# Side-chain edits in a minibinder against isoprenyl transferase

The starting design was a 65-residue helical minibinder: MFERLEALAKNGTVETESEFIQAFHDTIKELEEAGEPNDESIQRLVELLVMFLENALEDKIRRLQ

Its target was an isoprenyl transferase from Actinomycetes: MTNHDNGTAGKAARRPERTVVPVDDDRSLPVPEHVAVILDGNRRWAEIHDVPVVDAYRLGATRVRELMVACDDARIPFVTVWALSKDNLRRGAASVRVIAEAVTAELVAMAETRRWRIRVLGSVADLPADAARTLREVVRTTEDCAGAVLNVAVAYSGRSDIAAAAAALLTGAQPAGLDVAEVEHRLVRGLSTAGQPDIDLLIRTAGEQRLSDFMLWQAAHAELYFTETLWPDFENKHFELALRWYGQRHRRYGE

Co-folded model of the target and the binder:
Amino acid sequence: MTNHDNGTAGKAARRPERTVVPVDDDRSLPVPEHVAVILDGNRRWAEIHDVPVVDAYRLGATRVRELMVACDDARIPFVTVWALSKDNLRRGAASVRVIAEAVTAELVAMAETRRWRIRVLGSVADLPADAARTLREVVRTTEDCAGAVLNVAVAYSGRSDIAAAAAALLTGAQPAGLDVAEVEHRLVRGLSTAGQPDIDLLIRTAGEQRLSDFMLWQAAHAELYFTETLWPDFENKHFELALRWYGQRHRRYGE
Amino acid sequence: MFERLEALAKNGTVETESEFIQAFHDTIKELEEAGEPNDESIQRLVELLVMFLENALEDKIRRLQ
């Protein structure tokens, strides 16, 4: 069920003075078509709260579900989250298993709602075998869902994504007279996000002002929103601030 | 073969993206003519593309500050 506000079609009838006030309604601002989030700060959150790290990842996984509900309400059709980096997977096997279990458990719960088409980007094979199997099943069972698309990046590397696209370009026959636009088109078709729009808004939590090899091509023109908020603390109110910030940067009266 | 592409990647900005893409295309043509699309040349192309994107991104972030 989409729980969006009534403001999507609610352009106020024009009146003196009163028309000016409704024009600044946040619901009338442009929203991104594709939001990406680097989910940072889980380990720091666990340290601050003196709890096991799995508690931070479980809460953080719940925040992804809340984000998807908020995106449905805002009519944002594409969301990409960086759930597990290669660095996360290089920690000890027990730590990786616990984290993977928490992430996959929430994705299963989300799949059971029948709302979102869930995709996995990156290297699923780098996960414990049972987590990889579970994620493949989530992908399979949600492929026909009609709601927003959620891309979950696991062991993702922007370098690897681009390398695969470039290798495909180089191994194909090159027609004489290829122009710049055709080369770019073929690269885009080889990326893990092929068929989706580029990222319009990229959010990174926990204070780092870097993309860390996340979506290098896809985020080249994105608005970049860096916040000190740790991912497990990132609630709808924080997302609403990011959306308002995005909309104000892209406000186009009469466009 | 990679000289122009390396220069553009090192000094990458959002404003030089079109020029970089053209150099990328020219370099692909040079590799094809030399019969040298191989693992090493592919890896070098990827390194330079990543370098360009990272430098353009860093410049963009610096401007926000």
């Amino acid at each position: 069920m989409t729980n969006h506000d009534n403001g999507t079609a609610g352009k106020a009838a024009r009146r003196p003075e009163r028309t000016v006030v409704p024009v600044d309604d946040d619901r009338s601002l442009p929203v991104p078509e594709h939001v990406a989030v680097i989910l940072d700060g889980n380990r720091r959150w666990a340290e601050i709260h003196d709890v096991p790290v799995v508690d931070a990842y479980r809460l953080g996984a719940t925040r992804v579900r809340e984000l998807m509900v908020a995106c449905d309400d805002a009519r944002i059709p594409f969301v990409t989250v960086w759930a597990l980096s290669k660095d996360n997977l290089r920690r000890g096997a027990a730590s990786v298993r616990v984290i993977a279990e928490a992430v996959t458990a929430e994705l299963v719960a989300m799949a059971e709602t029948r709302r979102w088409r869930i995709r996995v980007l990156g290297s699923v094979a780098d996960l414990p075998a049972d987590a990889a199997r579970t994620l493949r099943e989530v992908v399979r069972t949600t492929e026909d869902c009609a709601g927003a698309v959620l891309n979950v990046a696991v062991a993702y590397s922007g370098r690897s994504d681009i390398a695969a696209a470039a290798a495909a370009l180089l191994t194909g026959a090159q027609p004489a007279g290829l122009d710049v636009a055709e080369v770019e088109h073929r690269l885009v078709r080889g990326l893990s996000t092929a068929g989706q729009p580029d990222i319009d808004l990229l959010i990174r939590t926990a204070g780092e002002q870097r993309l860390s090899d996340f979506m290098l091509w896809q985020a080249a023109h994105a608005e970049l929103y860096f916040t000190e908020t740790l991912w497990p603390d990132f609630e709808n109110k924080h997302f609403e601030l990011a959306l308002r910030w995005y909309g104000q940067r892209h406000r186009r009266y009469g466009e | 073969m990679f000289e122009r592409l390396e220069a553009l990647a090192k000094n990458g900005t959002v404003e030089t993206e079109s020029e970089f893409i053209q150099a990328f295309h020219d370099t692909i043509k040079e590799l094809e003519e030399a019969g040298e699309p191989n693992d090493e040349s592919i890896q070098r192309l990827v390194e330079l593309l990543v370098m360009f994107l990272e430098n353009a991104l860093e410049d963009k972030i610096r401007r926000l500050q």

All structures and effects on binding were computed by a predictive model, and none was measured.

The binder's second helix lay against the target from Leu169 to Val183 and also reached His221. Its third helix ran from target Leu170 past Ile162, Leu216 and Trp217 to the strand residues Leu224 and Phe226, with a salt bridge between binder Glu54 and target Arg159. Throughout, residues numbered up to 65 are the binder's, and higher numbers are the target's. Each mutant added one edit to the current lead, initially the starting design.

Mutant 1. Predicted binding under H25E was preserved. His25, in the second helix, had hydrogen-bonded to the backbone of target Leu178 and rested against Leu178 and Val183. Glutamate touched Val180 instead, suggesting that the hydrogen bond was dispensable. The starting design remained the current lead.

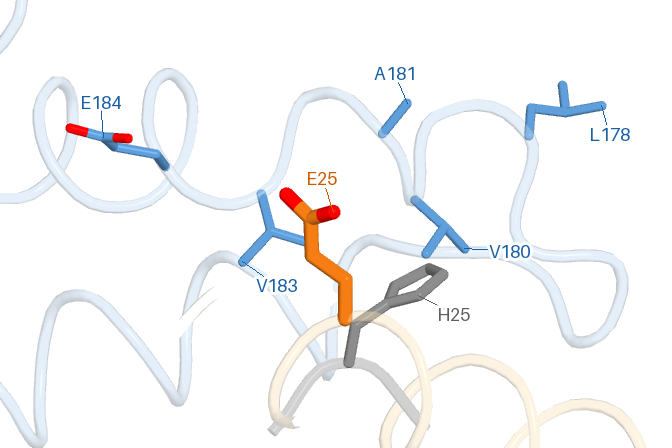
H25E near target Leu178, Val180 and Val183, with the old side chain gray, the new one orange and target residues blue. Each close-up shows one of several predicted models, with close polar atoms joined by dashes; the text goes by what most predictions agree on, which may be fewer bonds.

Mutant 2. Under V46I, modelled binding was far better. In the third helix, valine had reached only target Ala163, whereas isoleucine also covered Ala166 and Ala167. Alanines leave room on a helix surface, and the extra carbon probably helped fill it. Binder Ile28 also gained contact with Pro175 and Ala176. This mutant became the current lead.

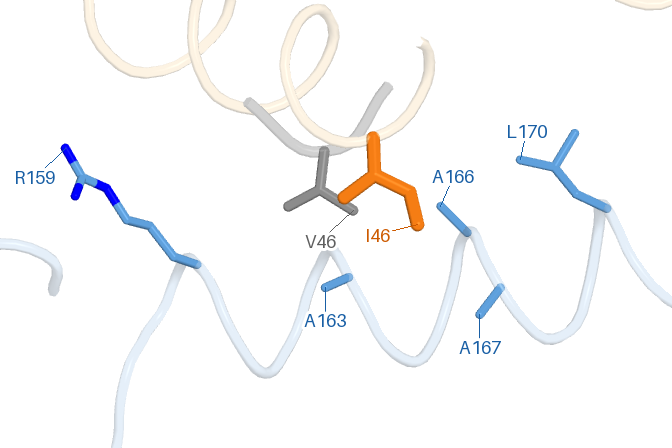
V46I beside target Ala163, Ala166 and Ala167.

Mutant 3. The I61S variant's predicted grip was far looser than the current lead's. Ile61, late in the third helix, had nestled against target Arg210, Leu224 and Phe226. The serine mutant could not be placed reliably, so its contacts were unknown, but a small polar group plausibly left this largely hydrophobic patch uncovered. Ile61 stayed.

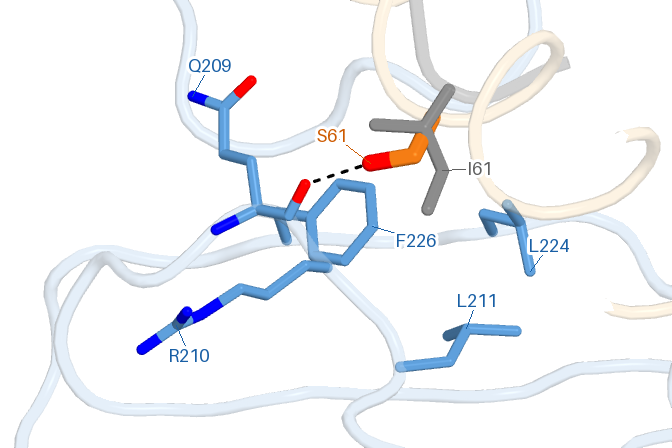
I61S with target Arg210, Leu224 and Phe226.

Mutant 4. Once L48I was in the sequence, predicted affinity was much lower. Neither side chain at this third-helix position touched the target consistently. Elsewhere, binder Phe24 lost Val183 and Gln65 gained contact with Gln209. The contacts did not explain so large a loss, though branching nearer the backbone may have disturbed the binder's own packing. The edit was dropped.

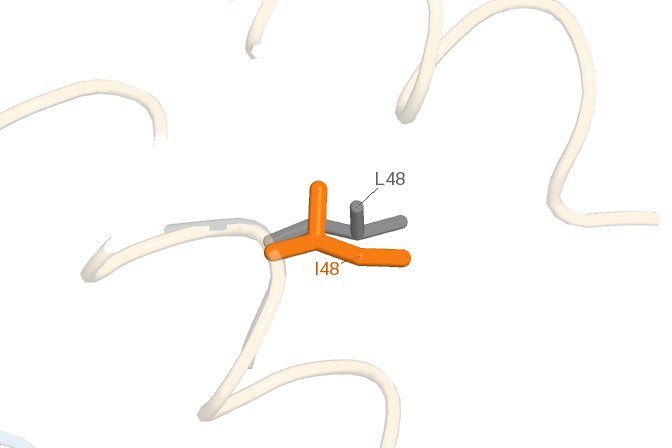
L48I, with no target residue close enough to be drawn.

Mutant 5. Introduced into this binder, P37Y was a large improvement for predicted binding. The loop proline had made no lasting target contact. Tyrosine lay against target Leu170 and Pro175 and hydrogen-bonded to the Leu170 backbone, while binder Phe24 and Ile46 also gained contact with Leu170. A ring with a polar tip apparently let the loop join the interface. The current lead now carried V46I and P37Y.

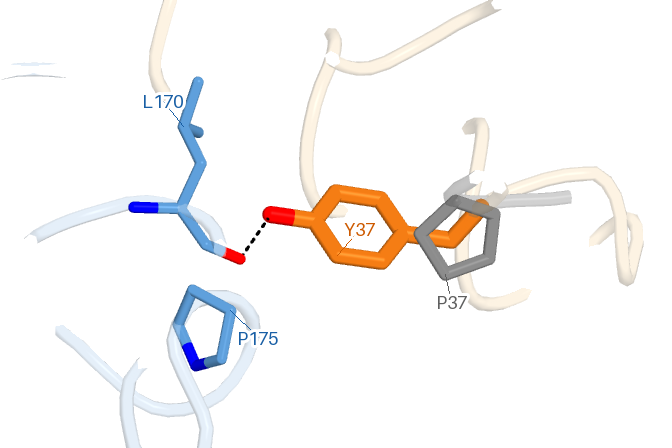
P37Y beside target Leu170 and Pro175.

Mutant 6. Computationally, the binder carrying K60V bound very unfavorably compared with the current lead. From the third helix, Lys60 had hydrogen-bonded to the backbones of target Ala220 and Ala222 and leaned on Leu224. Valine only grazed Leu224. It lacks both the reach and the amino group to engage backbone carbonyls, which probably explained the loss. Lys60 was retained.

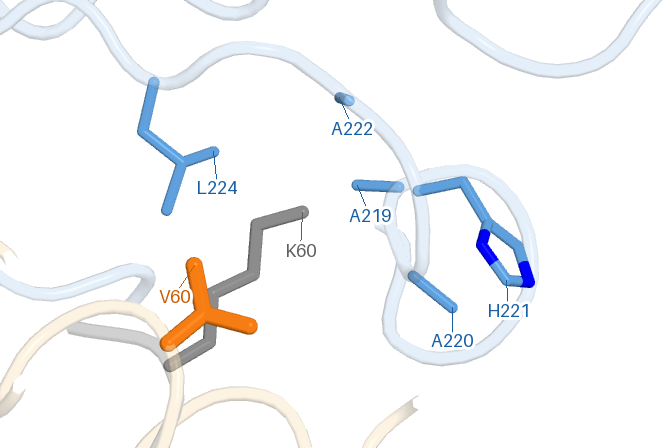
K60V with target Ala220, Ala222 and Leu224.

Mutant 7. Predicted binding under Y37L was impaired. Leucine in the binder's loop merely brushed target Leu170 and Pro175 and could not make tyrosine's hydrogen bond. Binder Phe24 and Ile46 lost Leu170 as well. Hydrophobic character alone seemed insufficient, although this comparison could not separate the ring's contribution from the hydroxyl's. Tyr37 stayed.

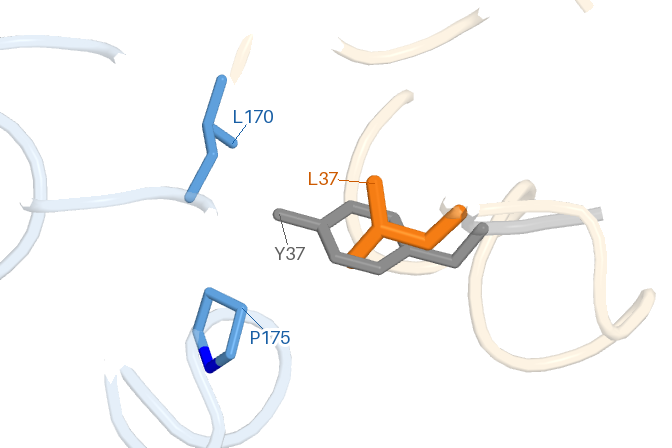
Y37L beside target Leu170 and Pro175.

Mutant 8. Under I28A, modelled binding was essentially unaffected. Shortening this second-helix side chain gave up target Leu170 and Ala176 but kept Pro175. Binder Lys29 and Glu32 gained contact with Pro175, and His25 hydrogen-bonded to its backbone, so the neighbors may have compensated. The edit was not carried forward.

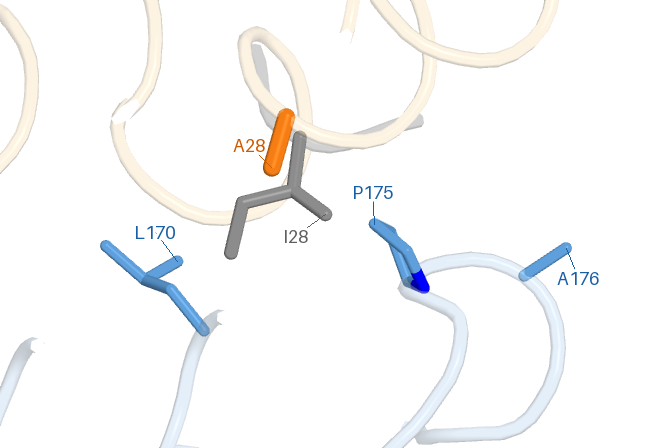
I28A with target Leu170, Pro175 and Ala176.

Mutant 9. The V50D variant's computed grip was looser than before. Val50, midway along the third helix, had touched target Arg159 and Ile162. Aspartate formed a salt bridge with Arg159 but lost Ile162. The ion pair probably did not repay the lost hydrophobic contact and the cost of stripping water from a charge. Val50 was kept.

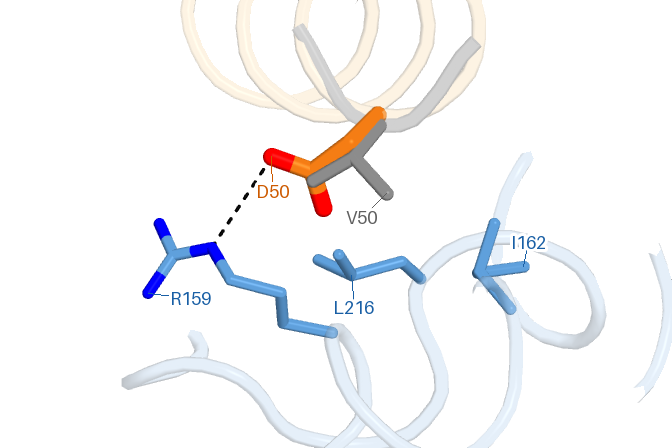
V50D near target Arg159 and Ile162.

Mutant 10. With I46M in the sequence, expected affinity was much lower. Methionine still met target Ala163 and Ala167, but exchanged Leu170 for Ala166. That swap alone hardly explained the size of the drop. The stiffer isoleucine may have fitted this shallow surface better than a long, flexible chain, and it remained in the current lead.

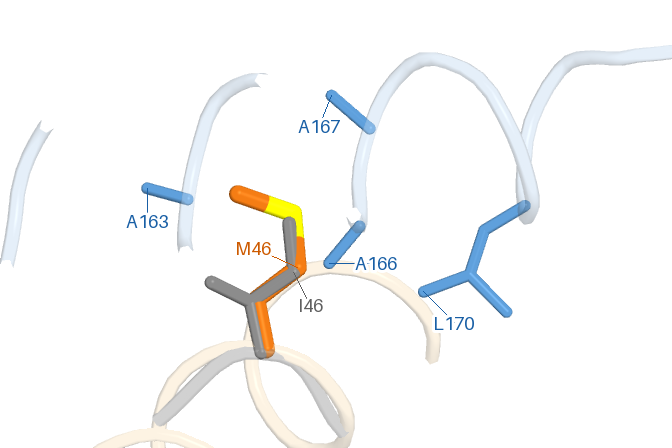
I46M with target Ala163, Ala166, Ala167 and Leu170.

Mutant 11. L49M was a neutral change for predicted binding. Both side chains reached from the third helix to target Ile162 and Leu187, suggesting that either hydrophobic shape would serve. Binder Glu17 lost its hydrogen bond to His221 and Ile61 lost Leu224, without evident cost. The current lead was unchanged.

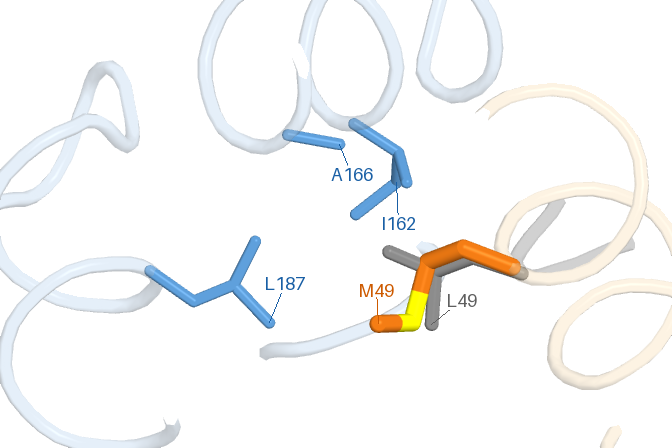
L49M beside target Ile162 and Leu187.

Mutant 12. In the model, the binder carrying Q22F bound comparably to the current lead. Gln22, in the second helix, had only skimmed target Val180, and phenylalanine settled against it. Fuller contact with this one small side chain apparently added little, and the edit was set aside.

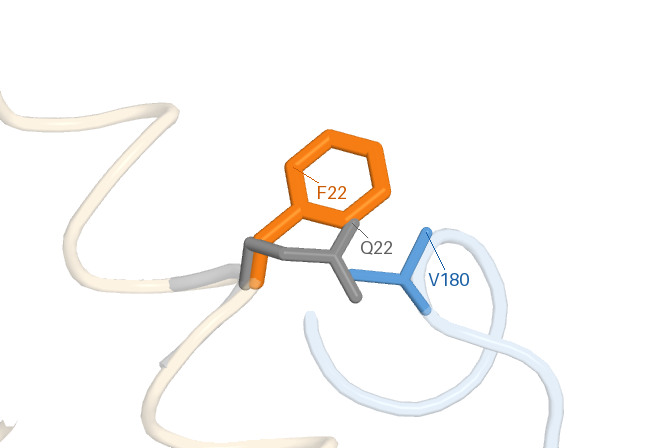
Q22F next to target Val180.

Mutant 13. Computed binding under L64A was preserved. Leu64, at the end of the third helix, had touched target Leu224, while alanine made no consistent contact. Binder Lys60 gained packing against Ala220. The leucine may have been expendable because Lys60 and Ile61 also covered Leu224. The edit was not adopted.

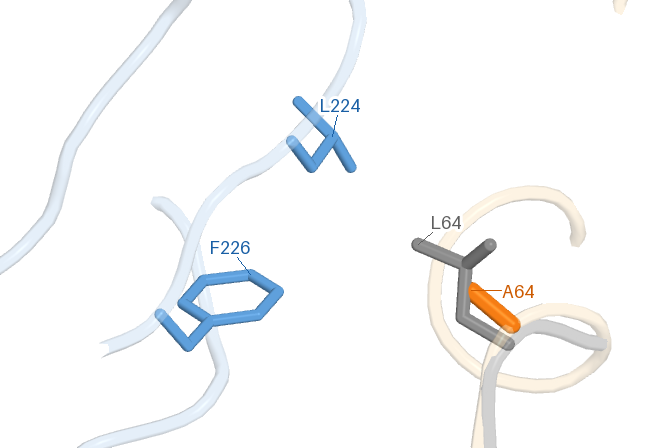
L64A near target Leu224 and Phe226.

Mutant 14. Under L53V, predicted binding was about the same. Leu53, in the third helix, had rested on target Ile162 and Trp217. Valine kept both and added Leu216, which binder Glu54 lost. The smaller side chain seemed to maintain enough hydrophobic contact, and the current lead stood.

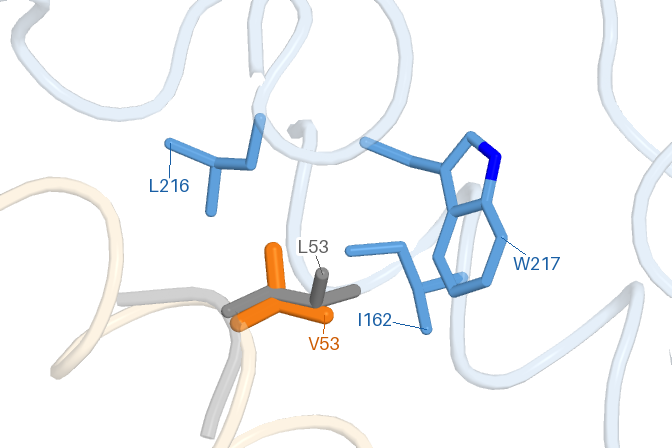
L53V with target Ile162, Leu216 and Trp217.

Mutant 15. The E32Y variant's modelled grip was no tighter or looser than before. Glu32, in the second helix, had touched target Ala176, and tyrosine added Pro175. Binder Ile28 and Tyr37 already met that proline, perhaps leaving little for another ring to gain. Glu32 stayed.

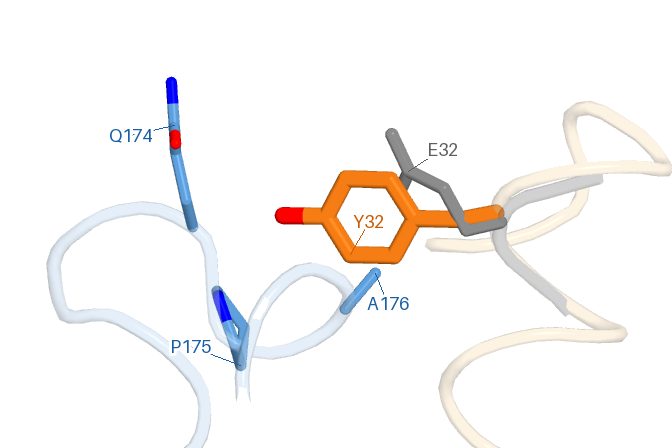
E32Y beside target Pro175 and Ala176.

Mutant 16. Once I42P was introduced, predicted affinity was far lower. Proline kept isoleucine's contact with target Leu170 and added Thr171, but binder Tyr37 lost its packing against Leu170 and Pro175. Proline constrains the backbone and lacks an amide hydrogen, so it may have distorted the early third helix and shifted the preceding loop. The edit was dropped.

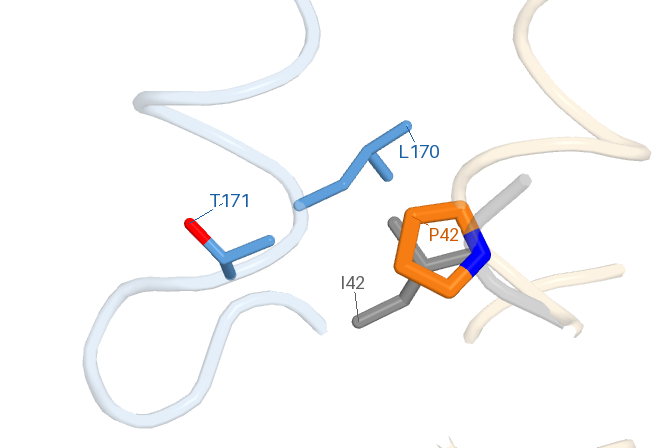
I42P near target Leu170 and Thr171.

Mutant 17. In this binder, Q22I was neutral for computed binding. Isoleucine turned glutamine's glancing contact with target Val180 into closer packing, as phenylalanine had. Together, these mutants suggested that hydrophobic bulk mattered little here. Gln22 remained.

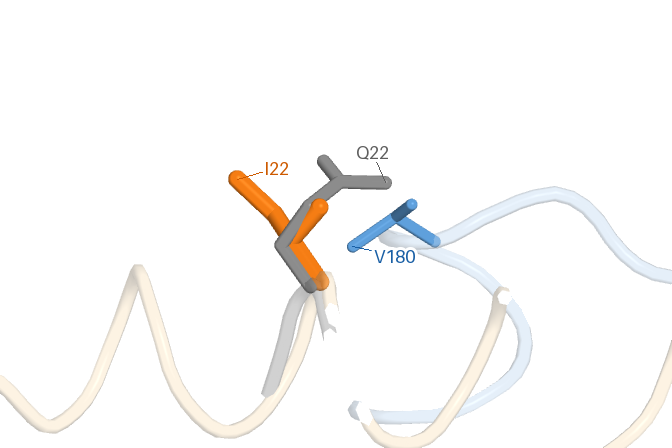
Q22I next to target Val180.

Mutant 18. Computationally, the binder carrying L53F bound favorably compared with the current lead. Phenylalanine retained target Ile162 and Trp217 and added Leu216 and Ala220. Valine had also reached Leu216 without benefit, so the gain probably came from the ring filling the site more fully, out to Ala220. Contacts also shifted at binder Ile21 and Ile46, among others. The edit was kept.

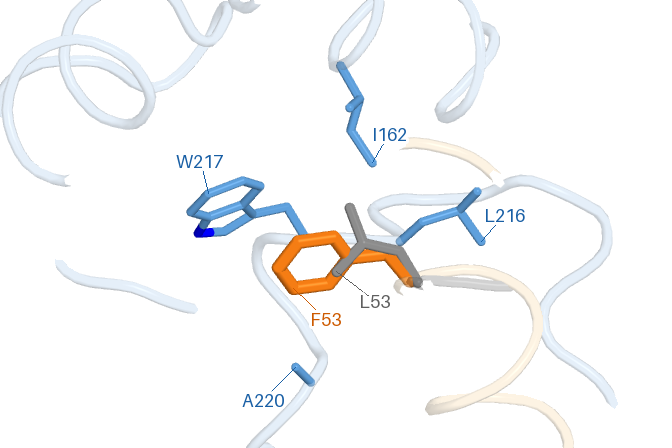
L53F with target Ile162, Leu216, Trp217 and Ala220.

The best design overall carried P37Y, V46I and L53F, had a confidently modelled interface, and was predicted to bind far better than the start: MFERLEALAKNGTVETESEFIQAFHDTIKELEEAGEYNDESIQRLIELLVMFFENALEDKIRRLQ

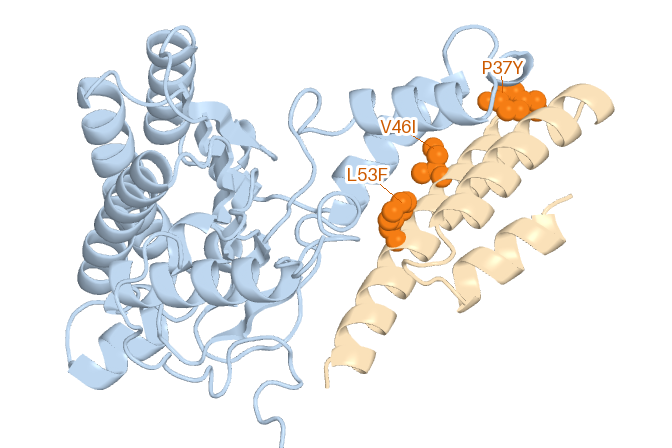
The final complex, with the target pale blue, the binder pale orange and the side chains of Tyr37, Ile46 and Phe53 as orange spheres.

The predictions favored a closely fitted hydrophobic face on the binder's third helix: isoleucine at 46 against the target's alanines, valine at 50 beside Ile162, phenylalanine at 53 by Trp217, and isoleucine at 61 by Leu224. They also favored side chains able to hydrogen-bond to the target's backbone at either end of that face, namely tyrosine at 37 and lysine at 60. Binder positions 22, 25, 28, 32, 49 and 64 tolerated the single edits tried.

The predictions argued against smaller replacements at 37, 60 and 61, methionine at 46, and aspartate at 50, even with its salt bridge. They also disfavored proline at 42 and isoleucine at 48, where the likely need was to preserve the binder's own shape.